# Binding a Comamonadaceae C40 family peptidase

Target peptidase: MTQAEQIVASARKAIGTKWVHQGRSEDGLDCAGLVIKIGNELGLLDWDIKDYERKASMSAMLDICREHLTEIPRVALQPGDLVVLRFKDTNHIGIIGDYPHGGLSIIHAQATAPRRVGENRFCDDWMKLIGCRLAGCFRFPERVR

Starting minibinder: MKRVNKKEIKELAKKILGEDADEFDEWLEEAEVGEDEEFSLETVLDEIEDFKTTAERMRAAEA

Predicted starting complex, target first:
């Protein structure tokens, strides 16, 4: 399996997990927690520093992503990549997958109903429906060796 | 391409989600969808089905 396939498979395994503020385990995850859990499990990520985690500032999310990940243009998005979404008062992060009916999906832990990790179609119409805009696109560093 | 408004979205959710429709309606209100806003039917149906899948996985995980 490619790295991208491993990321998506791990994210899909988490579907149904409860949303828990600052959650980082199978018992509960928040949006950043899903990404951190998968990155740690696959050896791709080491940026979940406890001080950042406890502060949980959504306004800093883009800066952290730019420090630890590769920023990419939207046209380059592929399954296994990450998107940061801007809502009115918060930022949100999710993992891009391959949507069953074609195009891209987003796998993410949502604080709104159903308050679970889920997978939604990722497109402009979906972002309009949920009230957000795309703030940034990112890619995990490749695992060497 | 057929478009639907908030009222039509709620009607579709009730038919498809049954008992889960109230939670979907809660989500729709949290998203602050305008009464006159319109969305593609395809996107709305995908969202309803994705919500159903998540709810089924949630119940399976709690069993």
């Amino acid at each position: 399996m490619t790295q991208a396939e491993q990321i998506v498979a791990s994210a899909r395994k988490a579907i149904g997990t409860k949303w828990v503020h600052q959650g980082r385990s199978e018992d509960g995850l928040d949006c950043a927690g899903l990404v951190i859990k998968i990155g740690n499990e696959l050896g791709l990520l080491d940026w979940d520093i406890k001080d950042y985690e406890r502060k949980a500032s959504m306004s800093a999310m883009l800066d952290i992503c730019r420090e630890h990940l590769t920023e990419i243009p939207r046209v380059a998005l592929q399954p296994g990549d990450l998107v940061v979404l801007r809502f009115k008062d918060t930022n949100h992060i999710g993992i891009i997958g391959d949507y069953p009916h074609g195009g891209l999906s987003i796998i993410h832990a949502q604080a709104t109903a159903p308050r679970r990790v889920g997978e939604n179609r990722f497109c402009d119409d979906w972002m309009k429906l949920i009230g957000c805009r795309l703030a940034g696109c990112f890619r995990f560093p490749e695992r060497v060796r | 391409m057929k478009r639907v408004n908030k009222k039509e979205i709620k009607e579709l959710a009730k038919k498809i989600l049954g008992e889960d429709a109230d939670e979907f309606d809660e989500w729709l209100e949290e998203a602050e969808v305008g009464e006159d806003e319109e969305f593609s039917l395809e996107t709305v149906l995908d969202e309803i089905e994705d919500f159903k899948t998540t709810a089924e996985r949630m119940r399976a995980a709690e069993a």

All structures and binding effects here are model predictions, and experiments might show something different.

## The binder's loop and third helix

Q: What comes of swapping binder Leu28 to Ile in helix 2 and Ser40 to Asn in the following loop?

A: The pair is predicted to be tolerated, and the start remains the parent sequence, which only an improvement replaces. Position 28 loses a faint touch on target Leu129, while position 40 trades a hydrogen bond to target Asp125 for a glancing contact.

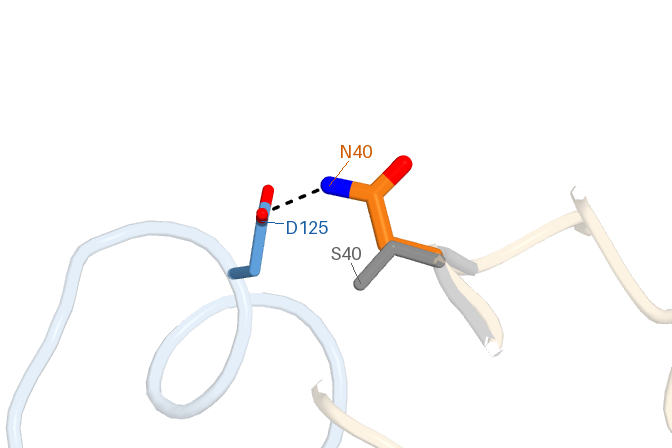
Ser40 to Asn near target Asp125, with the old side chain gray, the new one orange and the target blue. In every panel, a dashed line is a polar contact in that particular model; some don't hold up in repeat predictions, and the text doesn't count them.

Q: How does Glu47 to Leu, in helix 3, fare?

A: Predicted affinity holds steady. Leucine gives up hydrogen bonds to target Asn120 and Trp126 but still rests against Leu129. New hydrogen bonds from binder Thr43 and Asp46 may offset the losses.

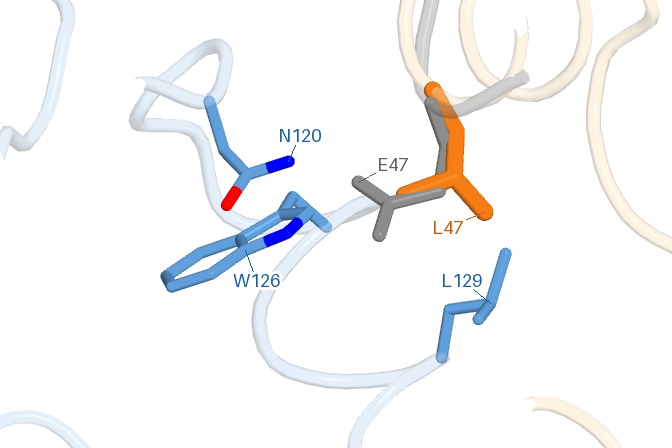
Glu47 to Leu with target Asn120, Trp126 and Leu129.

Q: What about Ile9 to Leu in helix 1 together with Asp46 to Lys in helix 3?

A: This trial is predicted to be damaging, and the binder cannot be placed reliably. Ile9 only grazes target Leu129, whereas Asp46 lies against target Tyr99 and forms a salt bridge with Arg121. Lysine could repel that arginine, though neither swap is tested alone.

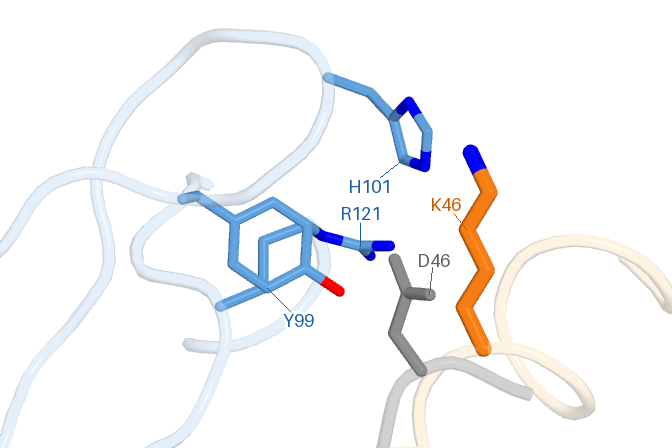
Asp46 to Lys with target Tyr99, His101 and Arg121.

Q: What does Glu42 to Arg do, early in helix 3?

A: It is predicted to be harmless. The salt bridge to target Arg121 disappears, as does a backbone hydrogen bond from binder Glu38 to target Lys128, so both seem dispensable.

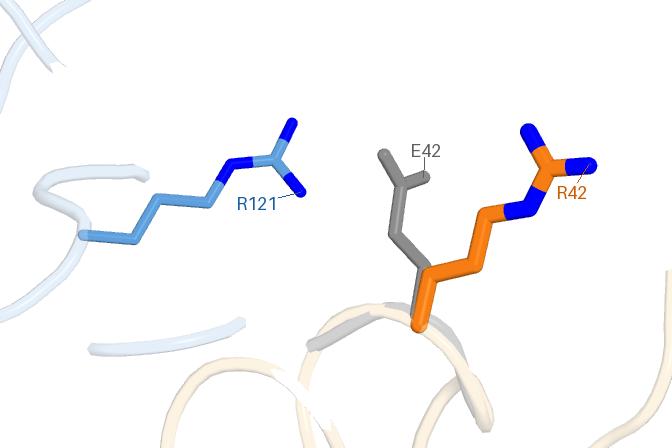
Glu42 to Arg near target Arg121.

Q: Farther along helix 3, what follows from Thr54 to Tyr?

A: Predicted affinity falls, and the binding arrangement becomes uncertain. Threonine sits against target Pro114 and Arg116, where there is probably too little room for an aromatic ring.

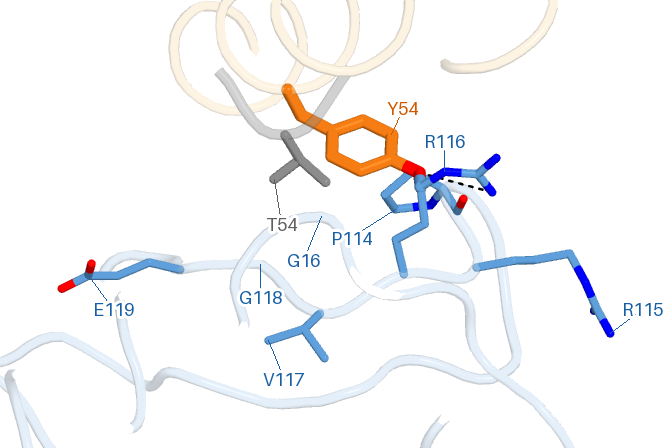
Thr54 to Tyr beside target Pro114 through Glu119.

Q: Back in the loop, what is the effect of Glu38 to Gln?

A: The swap is predicted to be tolerated. The hydrogen bond to target Lys128 uses the binder's backbone and survives the change of side chain. Elsewhere, binder Glu26 gains a salt bridge to target Arg115 without evident benefit.

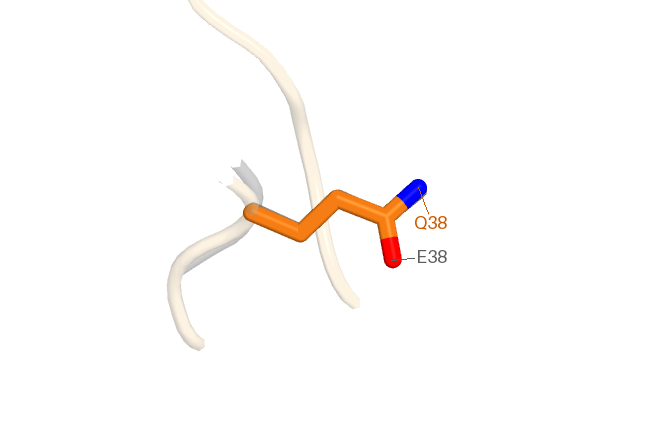
Glu38 to Gln, with no target residue near enough to draw.

## The faces of helices 2 and 3

Q: What happens with Trp27 to Met in helix 2?

A: Predicted affinity rises sharply, and this variant becomes the parent sequence. Tryptophan touches target Ala113, Leu129 and Ile130, while methionine keeps only Ala113. The contacts do not explain the gain, although a slimmer, flexible side chain might let the helix settle more comfortably.

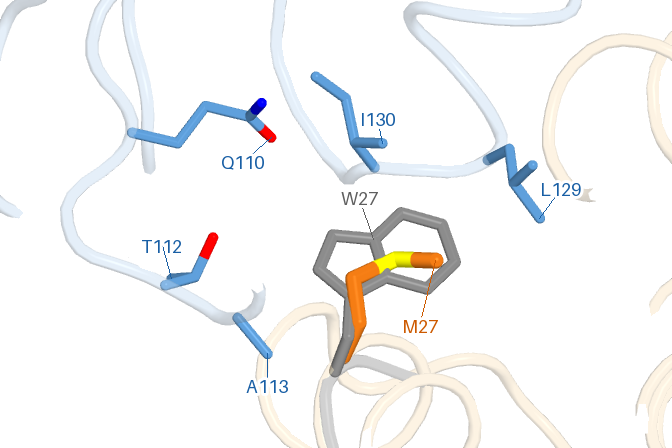
Trp27 to Met with target Ala113, Leu129 and Ile130.

Q: How does the design respond to Asp46 to Ala?

A: Predicted affinity is about unchanged. Alanine still touches target Arg121 but loses the salt bridge, the Tyr99 contact and a hydrogen bond to His101, while binder Thr43 gains a hydrogen bond to target Asp125. A negative charge appears optional here.

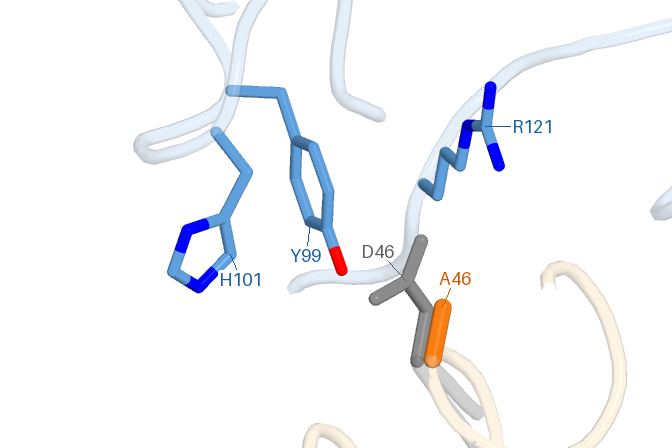
Asp46 to Ala with target Tyr99, His101 and Arg121.

Q: What about Thr54 to Val?

A: It is predicted to be harmless. Valine keeps target Pro114 and Arg116 but loses Gly118, and binder Asp50 lets go of target Asn120 and the Arg121 backbone. Valine matches threonine's shape and tyrosine does not, so size seems to matter more than the hydroxyl.

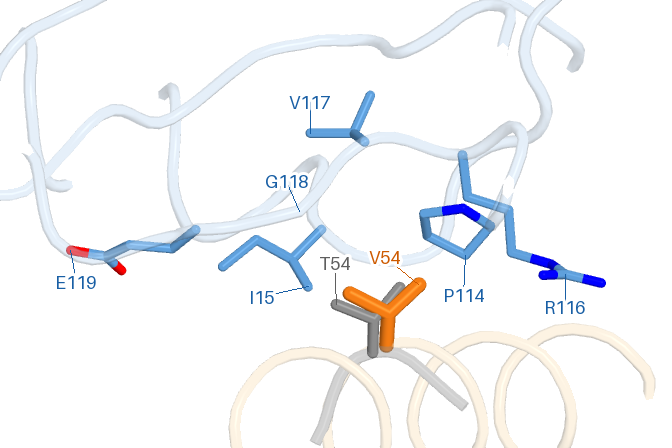
Thr54 to Val with target Pro114, Arg116 and Gly118.

Q: In the middle of helix 3, what does Phe51 to Val do?

A: Predicted affinity decreases. The phenyl ring lies against target Pro114, which the shorter valine apparently cannot reach, and aromatic rings often pair well with proline. Binder Met27 also shifts from target Ala113 to Ile130.

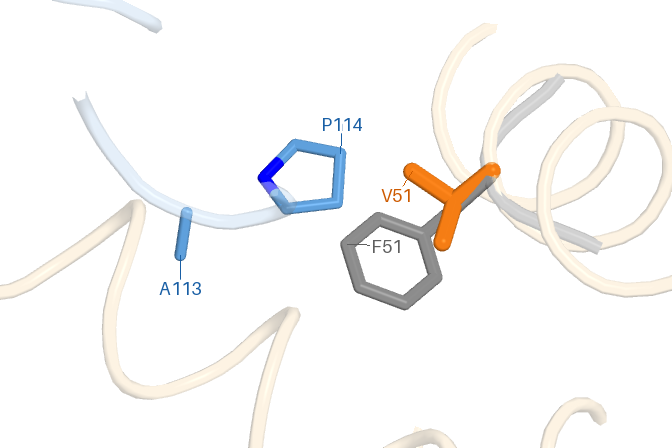
Phe51 to Val near target Ala113 and Pro114.

Q: How does Met58 to Ala, late in helix 3, turn out?

A: It is predicted to be advantageous and joins the parent sequence. Alanine retains the contact with target Arg116 and adds Gly16, perhaps because a small side chain allows a closer approach.

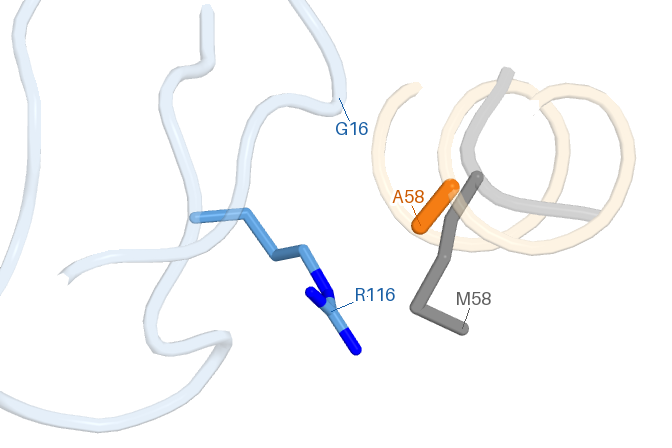
Met58 to Ala with target Gly16 and Arg116.

Q: What is the result of Asp46 to Gln?

A: Predicted affinity stays level. Glutamine remains against target Tyr99 and replaces the Arg121 salt bridge with a hydrogen bond and packing, again suggesting that a neutral residue suffices.

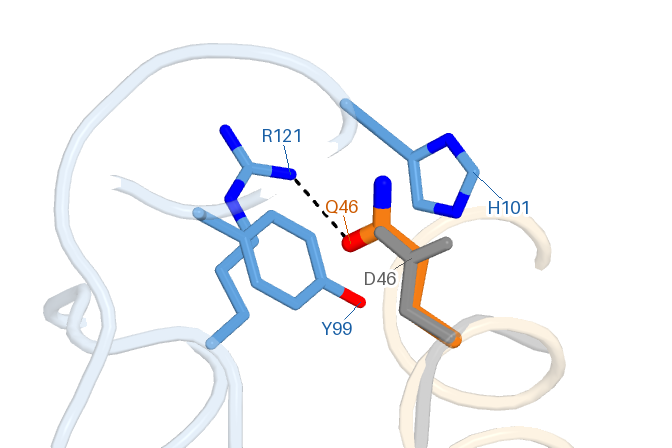
Asp46 to Gln with target Tyr99, His101 and Arg121.

## The ends of helix 3 and the adjoining loop

Q: Near the binder's C terminus, what comes of Ala61 to Arg?

A: Predicted affinity increases, and the swap is carried forward. Alanine has no lasting contact, but arginine lies against target Gly16 and hydrogen bonds to Thr17 and the Lys13 backbone. Its length and donor groups probably extend the interface.

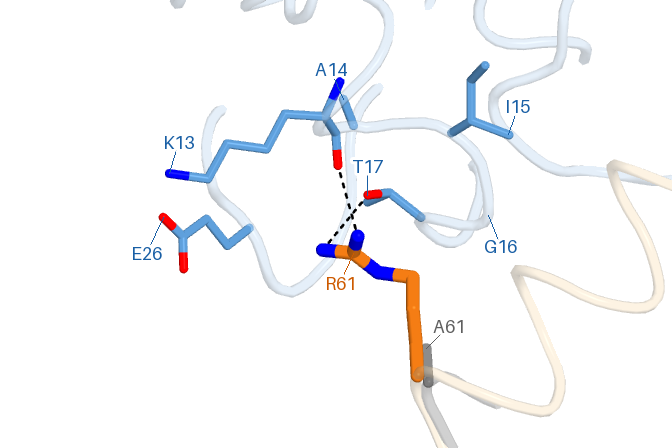
Ala61 to Arg with target Lys13, Gly16 and Thr17.

Q: Near the start of that helix, how does Thr43 to Ser fare?

A: It is predicted to be tolerated. Removing the methyl group exchanges packing against target Asp125 and Trp126 for a hydrogen bond to Asp125. Some contacts elsewhere lapse, but binder Glu47 now leans on target Trp126, which may compensate.

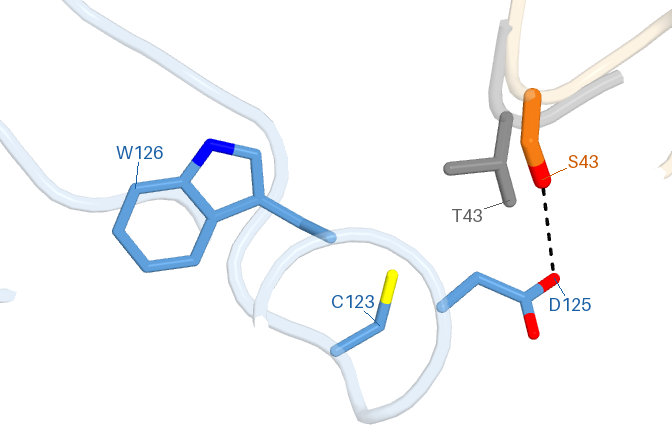
Thr43 to Ser with target Asp125 and Trp126.

Q: What happens when Ser40 to Pro in the loop accompanies Glu62 to Asp at the end of helix 3?

A: The pair is predicted to be helpful, and both enter the parent sequence. Proline nestles against target Asp125, which serine only brushes by now, and Asp62 preserves the salt bridge to target Arg116. Binder Glu23 and Glu26 gain contacts with target Pro114 and Ala113 respectively, and binder Arg3 no longer sits near the like-charged target Lys128, although binder Ala58 loses target Gly16. Proline may stiffen the loop, but this trial cannot credit either swap individually.

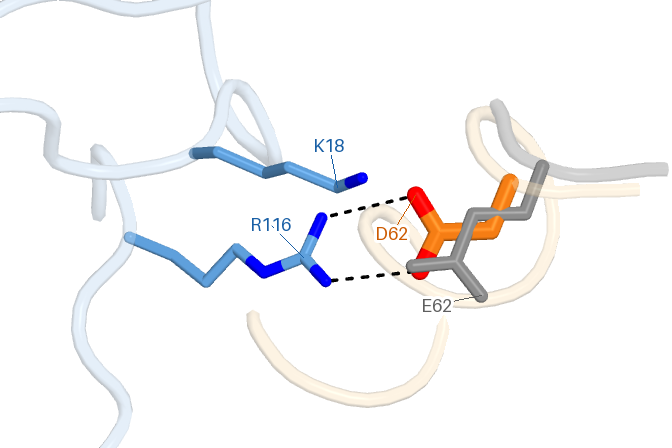
Glu62 to Asp with target Lys18 and Arg116.

Q: What does Arg61 to Leu do?

A: Predicted affinity hardly moves, so arginine stays. Leucine loses the hydrogen bonds to target Lys13 and Thr17 but still covers Gly16, which binder Ala58 also regains. Arginine's advantage over alanine may therefore owe much to simply reaching this surface.

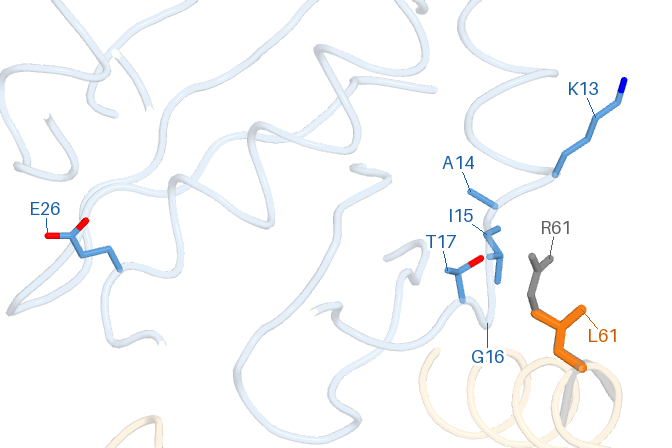
Arg61 to Leu with target Lys13, Gly16 and Thr17.

Q: What follows from Leu28 to Pro in helix 2 with Phe39 to Asp in the loop?

A: The combination is predicted to be severely harmful, leaves no dependable bound structure and is dropped. Leu28 skims target Leu129, and Phe39 presses against it. Proline could break the helix and aspartate puts charge against a nonpolar side chain, so either or both may be responsible.

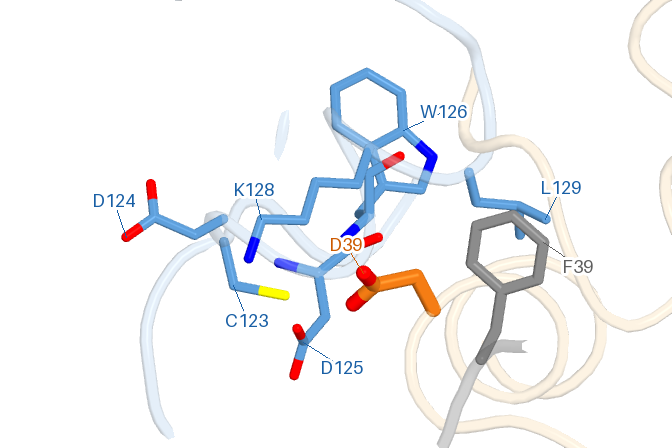
Phe39 to Asp, laid onto the parent sequence's pose, near target Asp125, Lys128 and Leu129.

## The whole interface

The best design combines Trp27 to Met, Ser40 to Pro, Met58 to Ala, Ala61 to Arg and Glu62 to Asp. Its predicted affinity is far above that of the start, and its interface is modelled with confidence.

Final sequence: MKRVNKKEIKELAKKILGEDADEFDEMLEEAEVGEDEEFPLETVLDEIEDFKTTAERARARDA

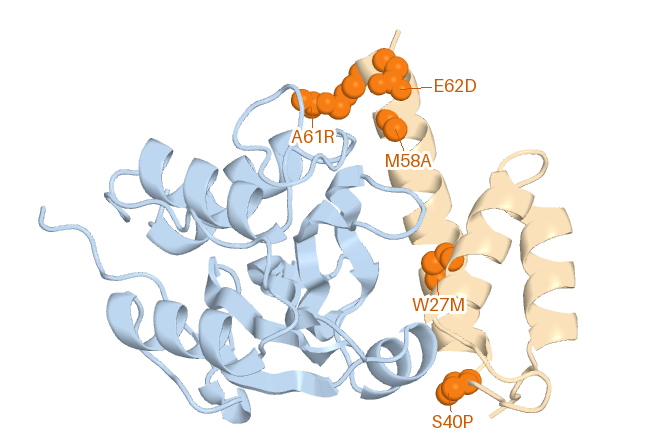
The final complex, with the target pale blue, the binder pale orange and side chains that differ from the start as orange spheres.

The predictions favor a binder whose third helix carries most of the interface. It wants an aromatic residue at 51 against target Pro114, a compact threonine or valine at 54, a small residue at 58, and one at 61 long enough to reach target Gly16. Binder Asp50 and Arg57 hydrogen bond to the target's backbone and an acid at 62 pairs with target Arg116, though the need for these side-chain chemistries is untested.

Outside that helix, the predictions strongly prefer methionine to tryptophan at 27, beside target Ala113. The favored loop keeps Phe39 on target Leu129 and has Pro40, whose support comes only jointly with Asp62. Binder positions 38, 42, 43, 46 and 47 accept some variation.

Avoid bulk at 54 and a short side chain at 51. Positive charge at 46, proline at 28 and an acid at 39 also look risky, though that evidence comes from paired swaps.